Designing a minibinder against a barstar family protein

How can a small protein hold on to a surface where greasy side chains lie among amides, charges and exposed backbone? Covering the greasy parts is favorable, but any polar group buried along the way needs a partner to replace water. That is the problem posed by this site on a barstar family protein from Bacteroidota.

Target sequence: MVKKITLDLKNQTIEDFHKEIKQKLGFPDFYGANVNALIDCMSSMRFPEERMSNITLDKDEILIIECKGLSQSNIVVLNNFLISIEHVNQRELKRGNSPSIYLCIV

Starting binder sequence: SEQEKLLKLLKDNFKSTMNSLKSIYKKQKDKEPPAKIKVKEQDKNEQRQPTSEEILKNLDKLEKIEDEAVEKLEKEIKQ

Computed backbone of the complex, before any changes:
Amino acid sequence: MVKKITLDLKNQTIEDFHKEIKQKLGFPDFYGANVNALIDCMSSMRFPEERMSNITLDKDEILIIECKGLSQSNIVVLNNFLISIEHVNQRELKRGNSPSIYLCIV
Amino acid sequence: SEQEKLLKLLKDNFKSTMNSLKSIYKKQKDKEPPAKIKVKEQDKNEQRQPTSEEILKNLDKLEKIEDEAVEKLEKEIKQ
Repeated sequence: MVKKITLDLKNQTIEDFHKEIKQKLGFPDFYGANVNALIDCMSSMRFPEERMSNITLDKDEILIIECKGLSQSNIVVLNNFLISIEHVNQRELKRGNSPSIYLCIV
Repeated sequence: SEQEKLLKLLKDNFKSTMNSLKSIYKKQKDKEPPAKIKVKEQDKNEQRQPTSEEILKNLDKLEKIEDEAVEKLEKEIKQ
């Protein structure tokens, strides 16, 4: 079972990126808009009791993040995004679970 | 099965996309001036400009995690 969102990262500032992903994944108003907050909120998708995302994933469910404009994106944003996905998936692996997030680049 | 078709599609698209990004940043790495060495904790904020080499490392890490997960899923589907 698969859920999917689409991000457009072309020419985004760091602030633009956090606003878009907060909107697309439904992070709470207190979202700190930093990499640690991003990792925590995305990791919470498999723990719906934490209520830090409107997207929830069952244990065997994955989220595909379809990204537009990555070749024209801010390199700082790209690096932070990649680091965040890697950390989320490593947390799942350490818990004995499958990774929760797959990147699809268009 | 439908899961197998989706898995193959994700696997193929992911590899193609990663190869394209790696090619872009490998060319950019060759043109970059000498990397500024991060020296202290002072440069650890999230607005620091990463090098192309850092991007390439992070792409490799993500690719490895996803490849391993795909292999595990393929084995589970066949059982």

The binder meets the target with two helices and the loop between them. Every structure and outcome here is a computed prediction, with no laboratory measurement behind it. Each design is made from, and compared with, the parent sequence, meaning the best one so far. Replacements are always in the binder.

Design 1. True or false: E to L at position 54 leaves binding about the same?

Result: False; predicted binding is weaker. In the parent, E54 in the second helix only grazes target N79, and the variant cannot be placed with confidence. Leucine may suit this mostly unburied spot poorly, but the contacts do not explain the loss.

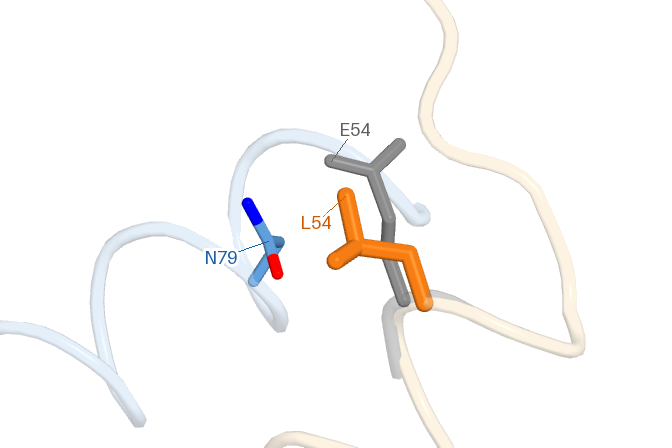
E to L at position 54 near target N79, with the old side chain gray, the new one orange and target residues blue. These views use one predicted model apiece and draw its polar contacts as dashes; the text counts only contacts that most of the models share.

Design 2. Is it an upgrade to combine L to N at position 10, Q to L at 49, I to E at 55 and K to I at 61?

Result: No, it is a large predicted downgrade, with no reliable pose. In the parent, L10 meets target I64, Q49 brushes I75 and V76, I55 rests on I75, L78 and N79, and K61 lies against E86. A charge at the greasy position 55 is a plausible culprit, but the four effects cannot be separated.

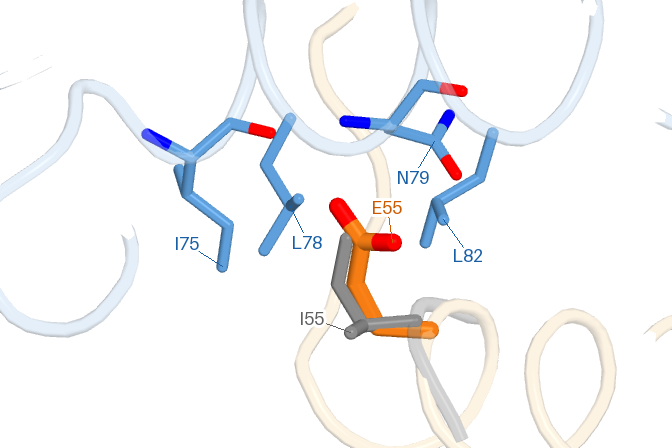
I to E at position 55, laid onto the parent's pose, with target I75, L78, N79 and L82.

Design 3. Would P to S at position 50 make a stronger or weaker binder?

Result: Much weaker, by prediction, and the pose is uncertain. The parent's loop proline sits against target I75, V76 and N79. Serine offers less nonpolar surface and probably lets the loop move more.

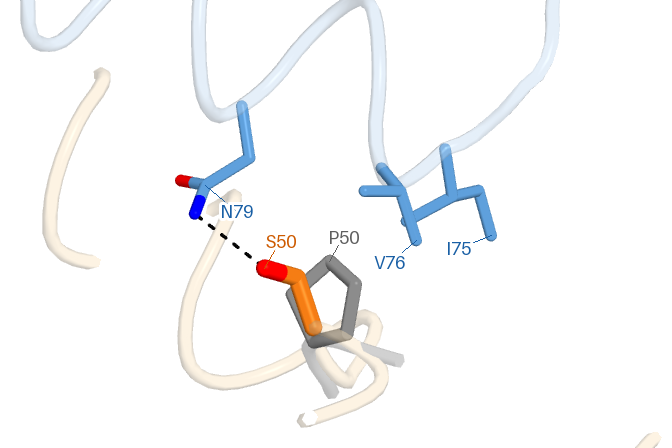
P to S at position 50, with target I75, V76 and N79.

Design 4. True or false: with I to K at position 55, variant and parent bind about equally?

Result: False; the variant is predicted to bind far worse and has no dependable pose. Lysine would bring a charge to where I55 covers target I75 and L78, which likely carries a steep cost in lost hydration.

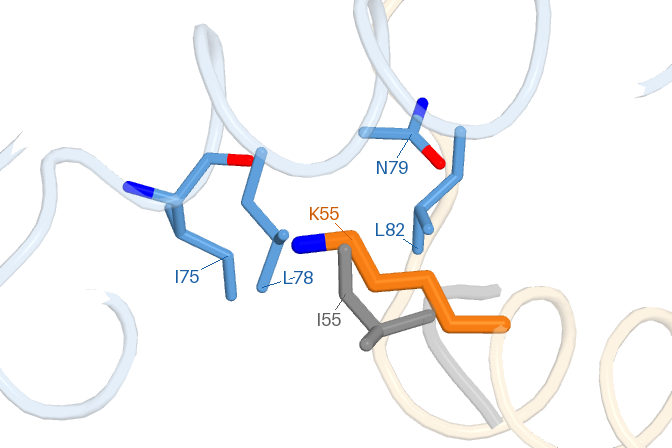
I to K at position 55, laid onto the parent's pose, with target I75, L78, N79 and L82.

Design 5. Is E to F at position 66 an upgrade?

Result: No, it is a predicted downgrade, and the placement is unclear. E66, in the second helix, lies against target Y102 and hydrogen bonds to the backbone of L103. Phenylalanine's side chain cannot hydrogen bond, which may explain the loss.

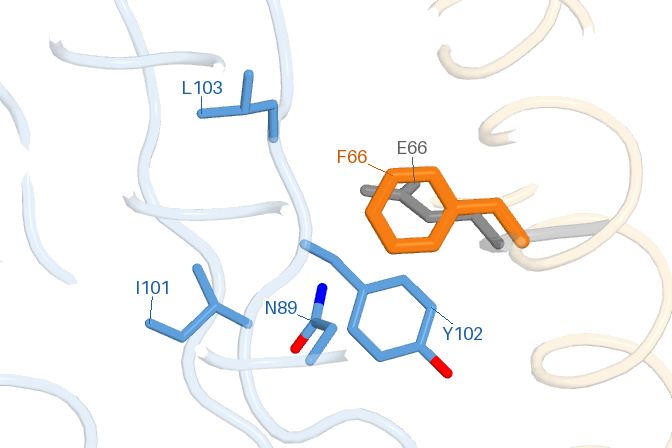
E to F at position 66, with target N89, I101, Y102 and L103.

Design 6. Does P to Y at position 50 strengthen or weaken binding?

Result: It weakens predicted binding, and no convincing pose emerges. Both a small and a large substitute now fall short, suggesting that proline's compact, rigid ring suits target I75 and V76.

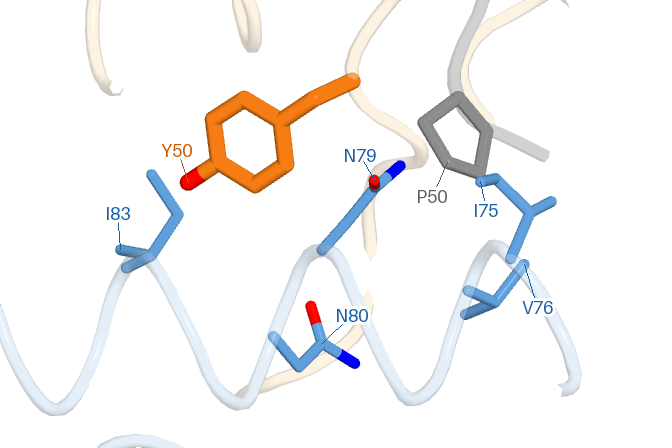
P to Y at position 50, with target I75, V76, N79, N80 and I83.

Design 7. True or false: E to V at position 46 makes little difference?

Result: False; expected binding is worse, with the pose in doubt. Loop residue E46 touches target N34 and V35, hydrogen bonds to the V35 backbone, and bonds through its own backbone to N80. Valine lacks the carboxylate that probably secures this arrangement.

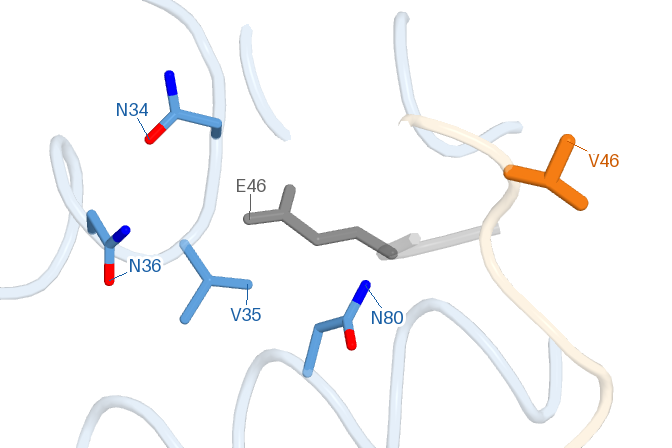
E to V at position 46, laid onto the parent's pose, with target N34, V35, N36 and N80.

Design 8. Does V to E at position 70 count as an upgrade?

Result: Yes, a predicted upgrade, and it becomes the parent sequence. V70, late in the second helix, touches target Y102, whereas E70 has no lasting contact. Binder E66 now hydrogen bonds to Y102 instead of the L103 backbone, and binder L62 leaves L103 for L82 and E86. The gain may come indirectly, from the helix settling differently.

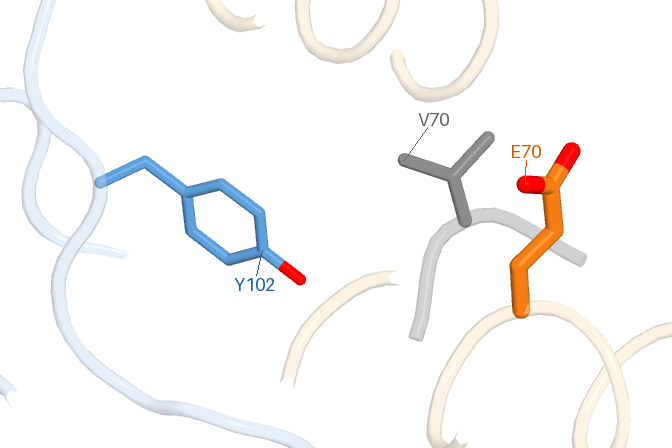
V to E at position 70, with target Y102.

Design 9. Would you expect E to D at position 46 to bind more strongly or more weakly?

Result: Neither; the prediction is comparable, and the parent stays. Aspartate keeps the contacts with target N34 and V35 and both hydrogen bonds, so the shorter acid appears to reach well enough.

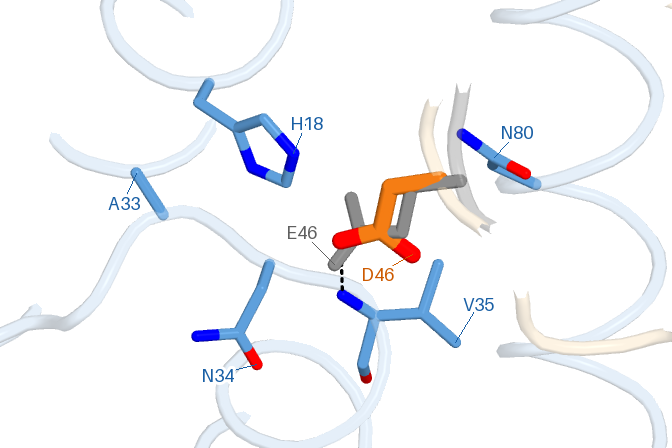
E to D at position 46, with target H18, A33, N34, V35 and N80.

Design 10. True or false: I to L at position 55 binds about as well as the parent?

Result: False; modelled binding is worse. Here isoleucine contacts target I75, N79 and L82, while leucine keeps the first two and trades L82 for L78. Binder N58 also loses L82, so poorer coverage of that leucine may matter.

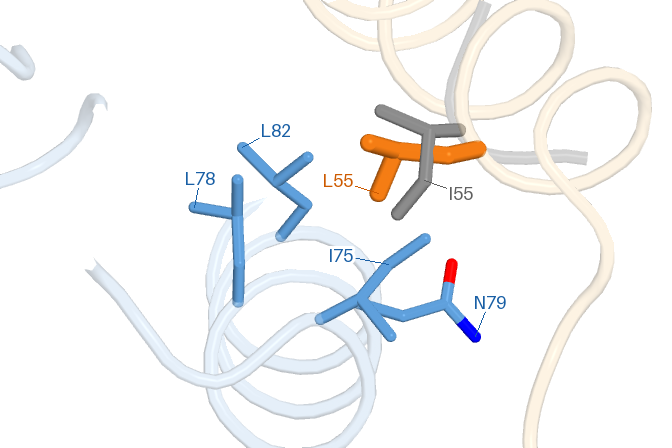
I to L at position 55, with target I75, L78, N79 and L82.

Design 11. Is the combination of L to M at position 6, L to K at 10, Y to F at 25 and L to S at 62 an upgrade?

Result: No, it is a large predicted downgrade without a trustworthy pose. In the parent's first helix, L6 skims target V2, L10 meets I64, and Y25 covers I75 and L78. In the second, L62 lies on L82, I85 and E86. Making two leucines polar could remove useful packing, though no replacement is isolated.

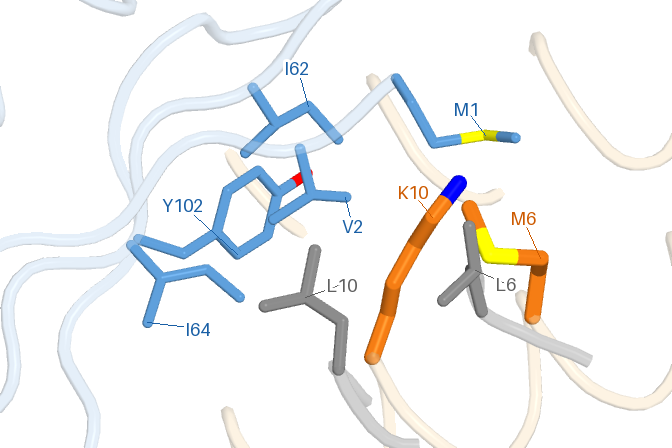
L to K at position 10 and L to M at 6, laid onto the parent's pose, with target M1, V2, I62, I64 and Y102.

Design 12. Stronger or weaker with E to Y at position 66?

Result: Stronger, by prediction, and this becomes the parent sequence. Tyrosine keeps glutamate's packing against target Y102 but hydrogen bonds to the I101 backbone instead of to Y102. A ring with a polar tip seems to suit this strand. The contrast with phenylalanine points to the hydroxyl, although that design had a different parent.

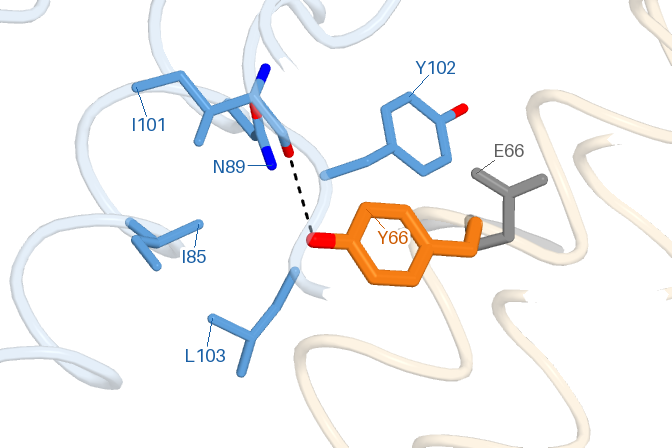
E to Y at position 66, with target I85, N89, I101, Y102 and L103.

Design 13. True or false: Q to E at position 49 leaves binding about the same?

Result: True, as predicted, so the parent is kept. Glutamine brushes target I75 and V76 from the loop, and glutamate rests on I75. The charge can presumably stay in water.

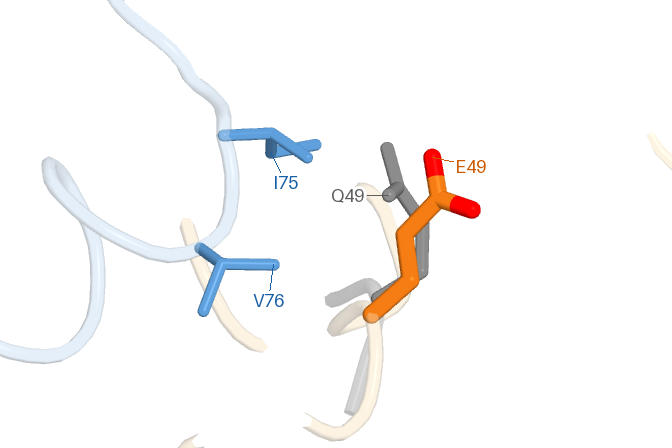
Q to E at position 49, with target I75 and V76.

Design 14. On the current parent, is P to S at position 50 an upgrade?

Result: No, it is a predicted downgrade. Serine gives up proline's contacts with target I75, V76 and N79, and binder E46 loses its hold on V35 and N80. Binder T51 moves onto I75 and N79, and N13 bonds to the I105 backbone, apparently without compensating. Proline seems to position the surrounding loop.

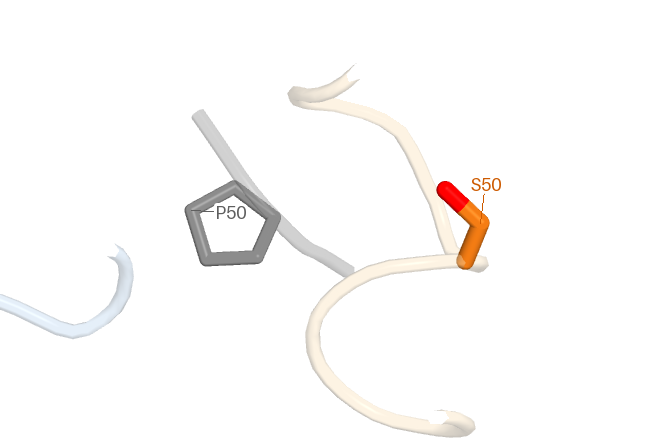
P to S at position 50, with the old binder laid onto the new pose and no target residue close enough to draw.

Design 15. Would L to K at position 10 give a stronger or weaker binder?

Result: Weaker, in the model. L10 in this parent leans on target Y102, while lysine finds no stable partner. Binder I24 gains a contact with target S71, but the lost nonpolar packing probably counts for more.

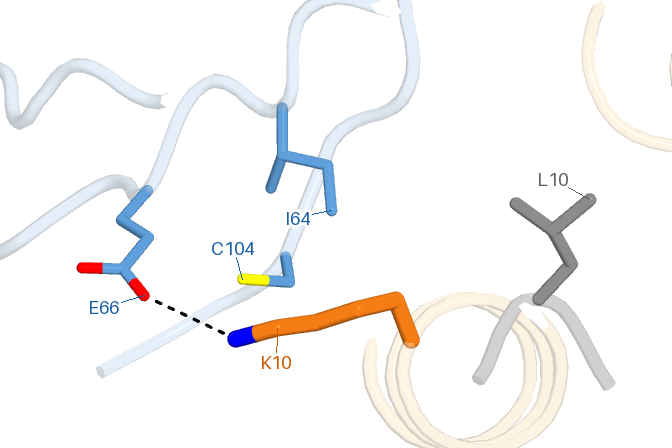
L to K at position 10, with the old binder laid onto the new pose, beside target I64, E66 and C104.

Design 16. True or false: binding is about equal after L to I at position 6, E to I at 46, N to F at 58 and I to M at 65?

Result: False; predicted binding is far worse. I46 loses the contacts with target N34, V35 and N80, and binder Q47 and P50 slip from I14, I75 and V76. F58 touches I83 but lacks asparagine's hydrogen bond to N79, and M65 loses P99. The first helix gains packing, including I6 on target V2. A detached loop is a likely cause, but blame cannot be assigned to one replacement.

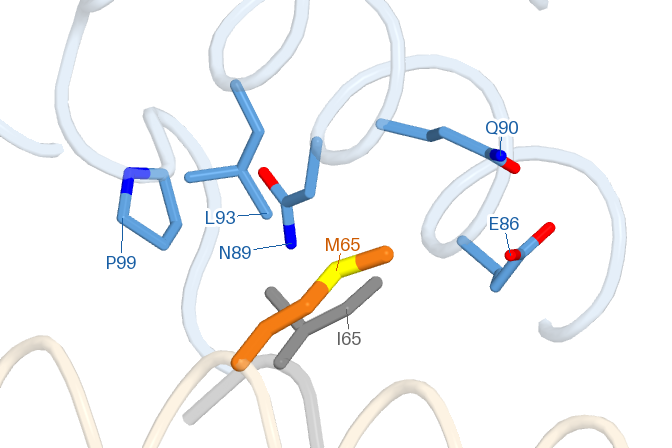
I to M at position 65, with target E86, N89, Q90, L93 and P99.

Design 17. Is I to L at position 55 an upgrade on the current parent?

Result: No, it is a predicted sideways move, and the parent stays. Both side chains contact target I75, L78 and N79. Other binder residues lose packing on L78 and L82 but gain it on I83, along with hydrogen bonds to H18 and the I105 backbone. Beside design 10, this suggests that the swap's effect depends on its surroundings.

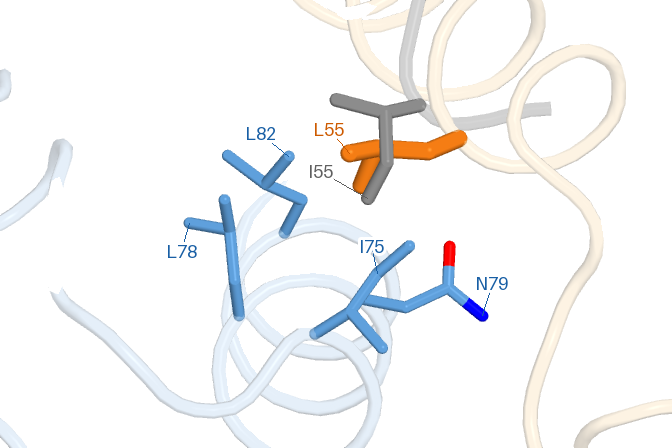
I to L at position 55, with target I75, L78, N79 and L82.

Design 18. Stronger or weaker with L to A at position 10, E to K at 46, L to M at 59 and I to L at 65?

Result: Weaker, by prediction. A10 still touches target Y102, M59 still touches L82, and L65 keeps isoleucine's partners. K46, however, loses N34, V35 and N80, while binder K61 and L62 lose E86 and L82 respectively. The charge reversal is the leading suspect, though it is not tested alone.

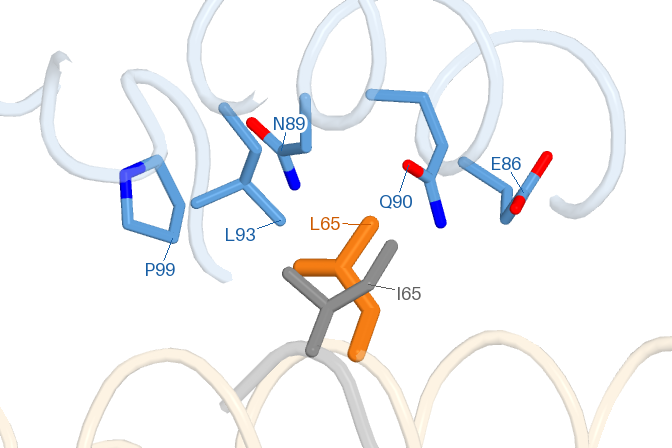
I to L at position 65, with target E86, N89, Q90, L93 and P99.

Design 19. True or false: E to D at position 46, I to L at 55, A to Y at 69 and K to A at 78 together leave binding about the same?

Result: False; predicted binding is better, and this becomes the parent sequence. D46 and L55 keep their predecessors' contacts, and position 78 stays clear of the target. Y69 adds target S98 to alanine's contact with P99. Elsewhere, the binder gains packing on target L70 and I83 and loses some on L78 and L82. The larger ring at 69 may help, but the credit belongs to the set.

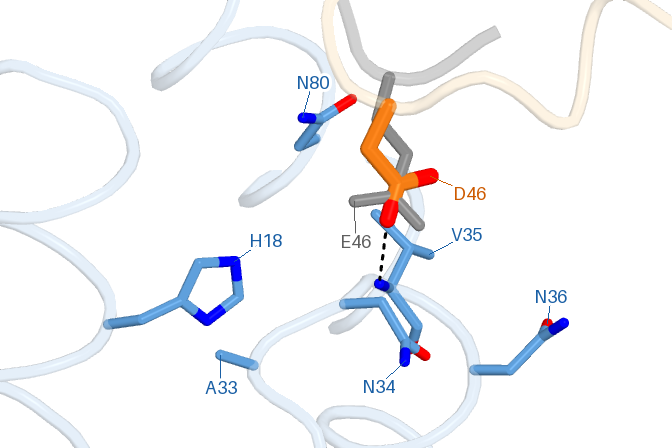
E to D at position 46, with target H18, A33, N34, V35, N36 and N80.

Design 19 is the best overall, with a confidently modelled interface and far better predicted binding than the start. It carries D46, L55, Y66, Y69, E70 and A78.

Final binder sequence: SEQEKLLKLLKDNFKSTMNSLKSIYKKQKDKEPPAKIKVKEQDKNDQRQPTSEELLKNLDKLEKIYDEYEEKLEKEIAQ

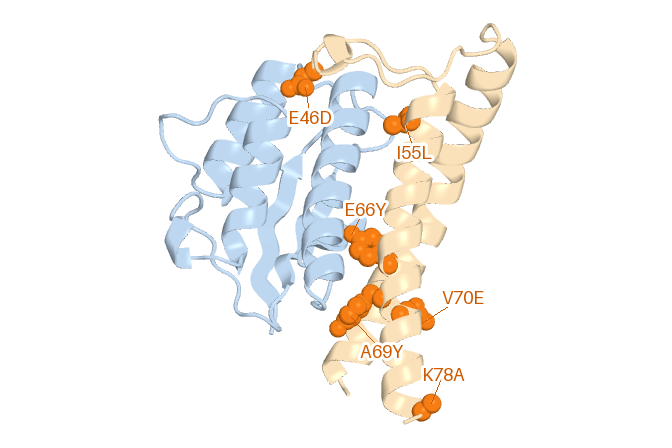
The final complex, with the target pale blue, the binder pale orange and side chains that differ from the start as orange spheres.

What does this target want from a binder? In the loop, the predictions favor an acid, D or E, at position 46 beside target N34 and V35, and proline at 50 against I75 and V76. They favor I or L at 55 over target I75 and L78, and nonpolar packing at 10 against I64 and Y102. Tyrosine at 66 offers both a ring for target Y102 and a hydrogen bond to the I101 backbone, and glutamate is preferred to valine at 70.

The final model also uses binder F14, M18, L59, L62 and I65 for nonpolar contact, N58 to hydrogen bond with target N79, and Y69 to cover S98 and P99, although none is tested alone. The predictions argue against charge at 55, lysine at 10, serine or tyrosine at 50, loss of the acid at 46, leucine at 54 and phenylalanine at 66.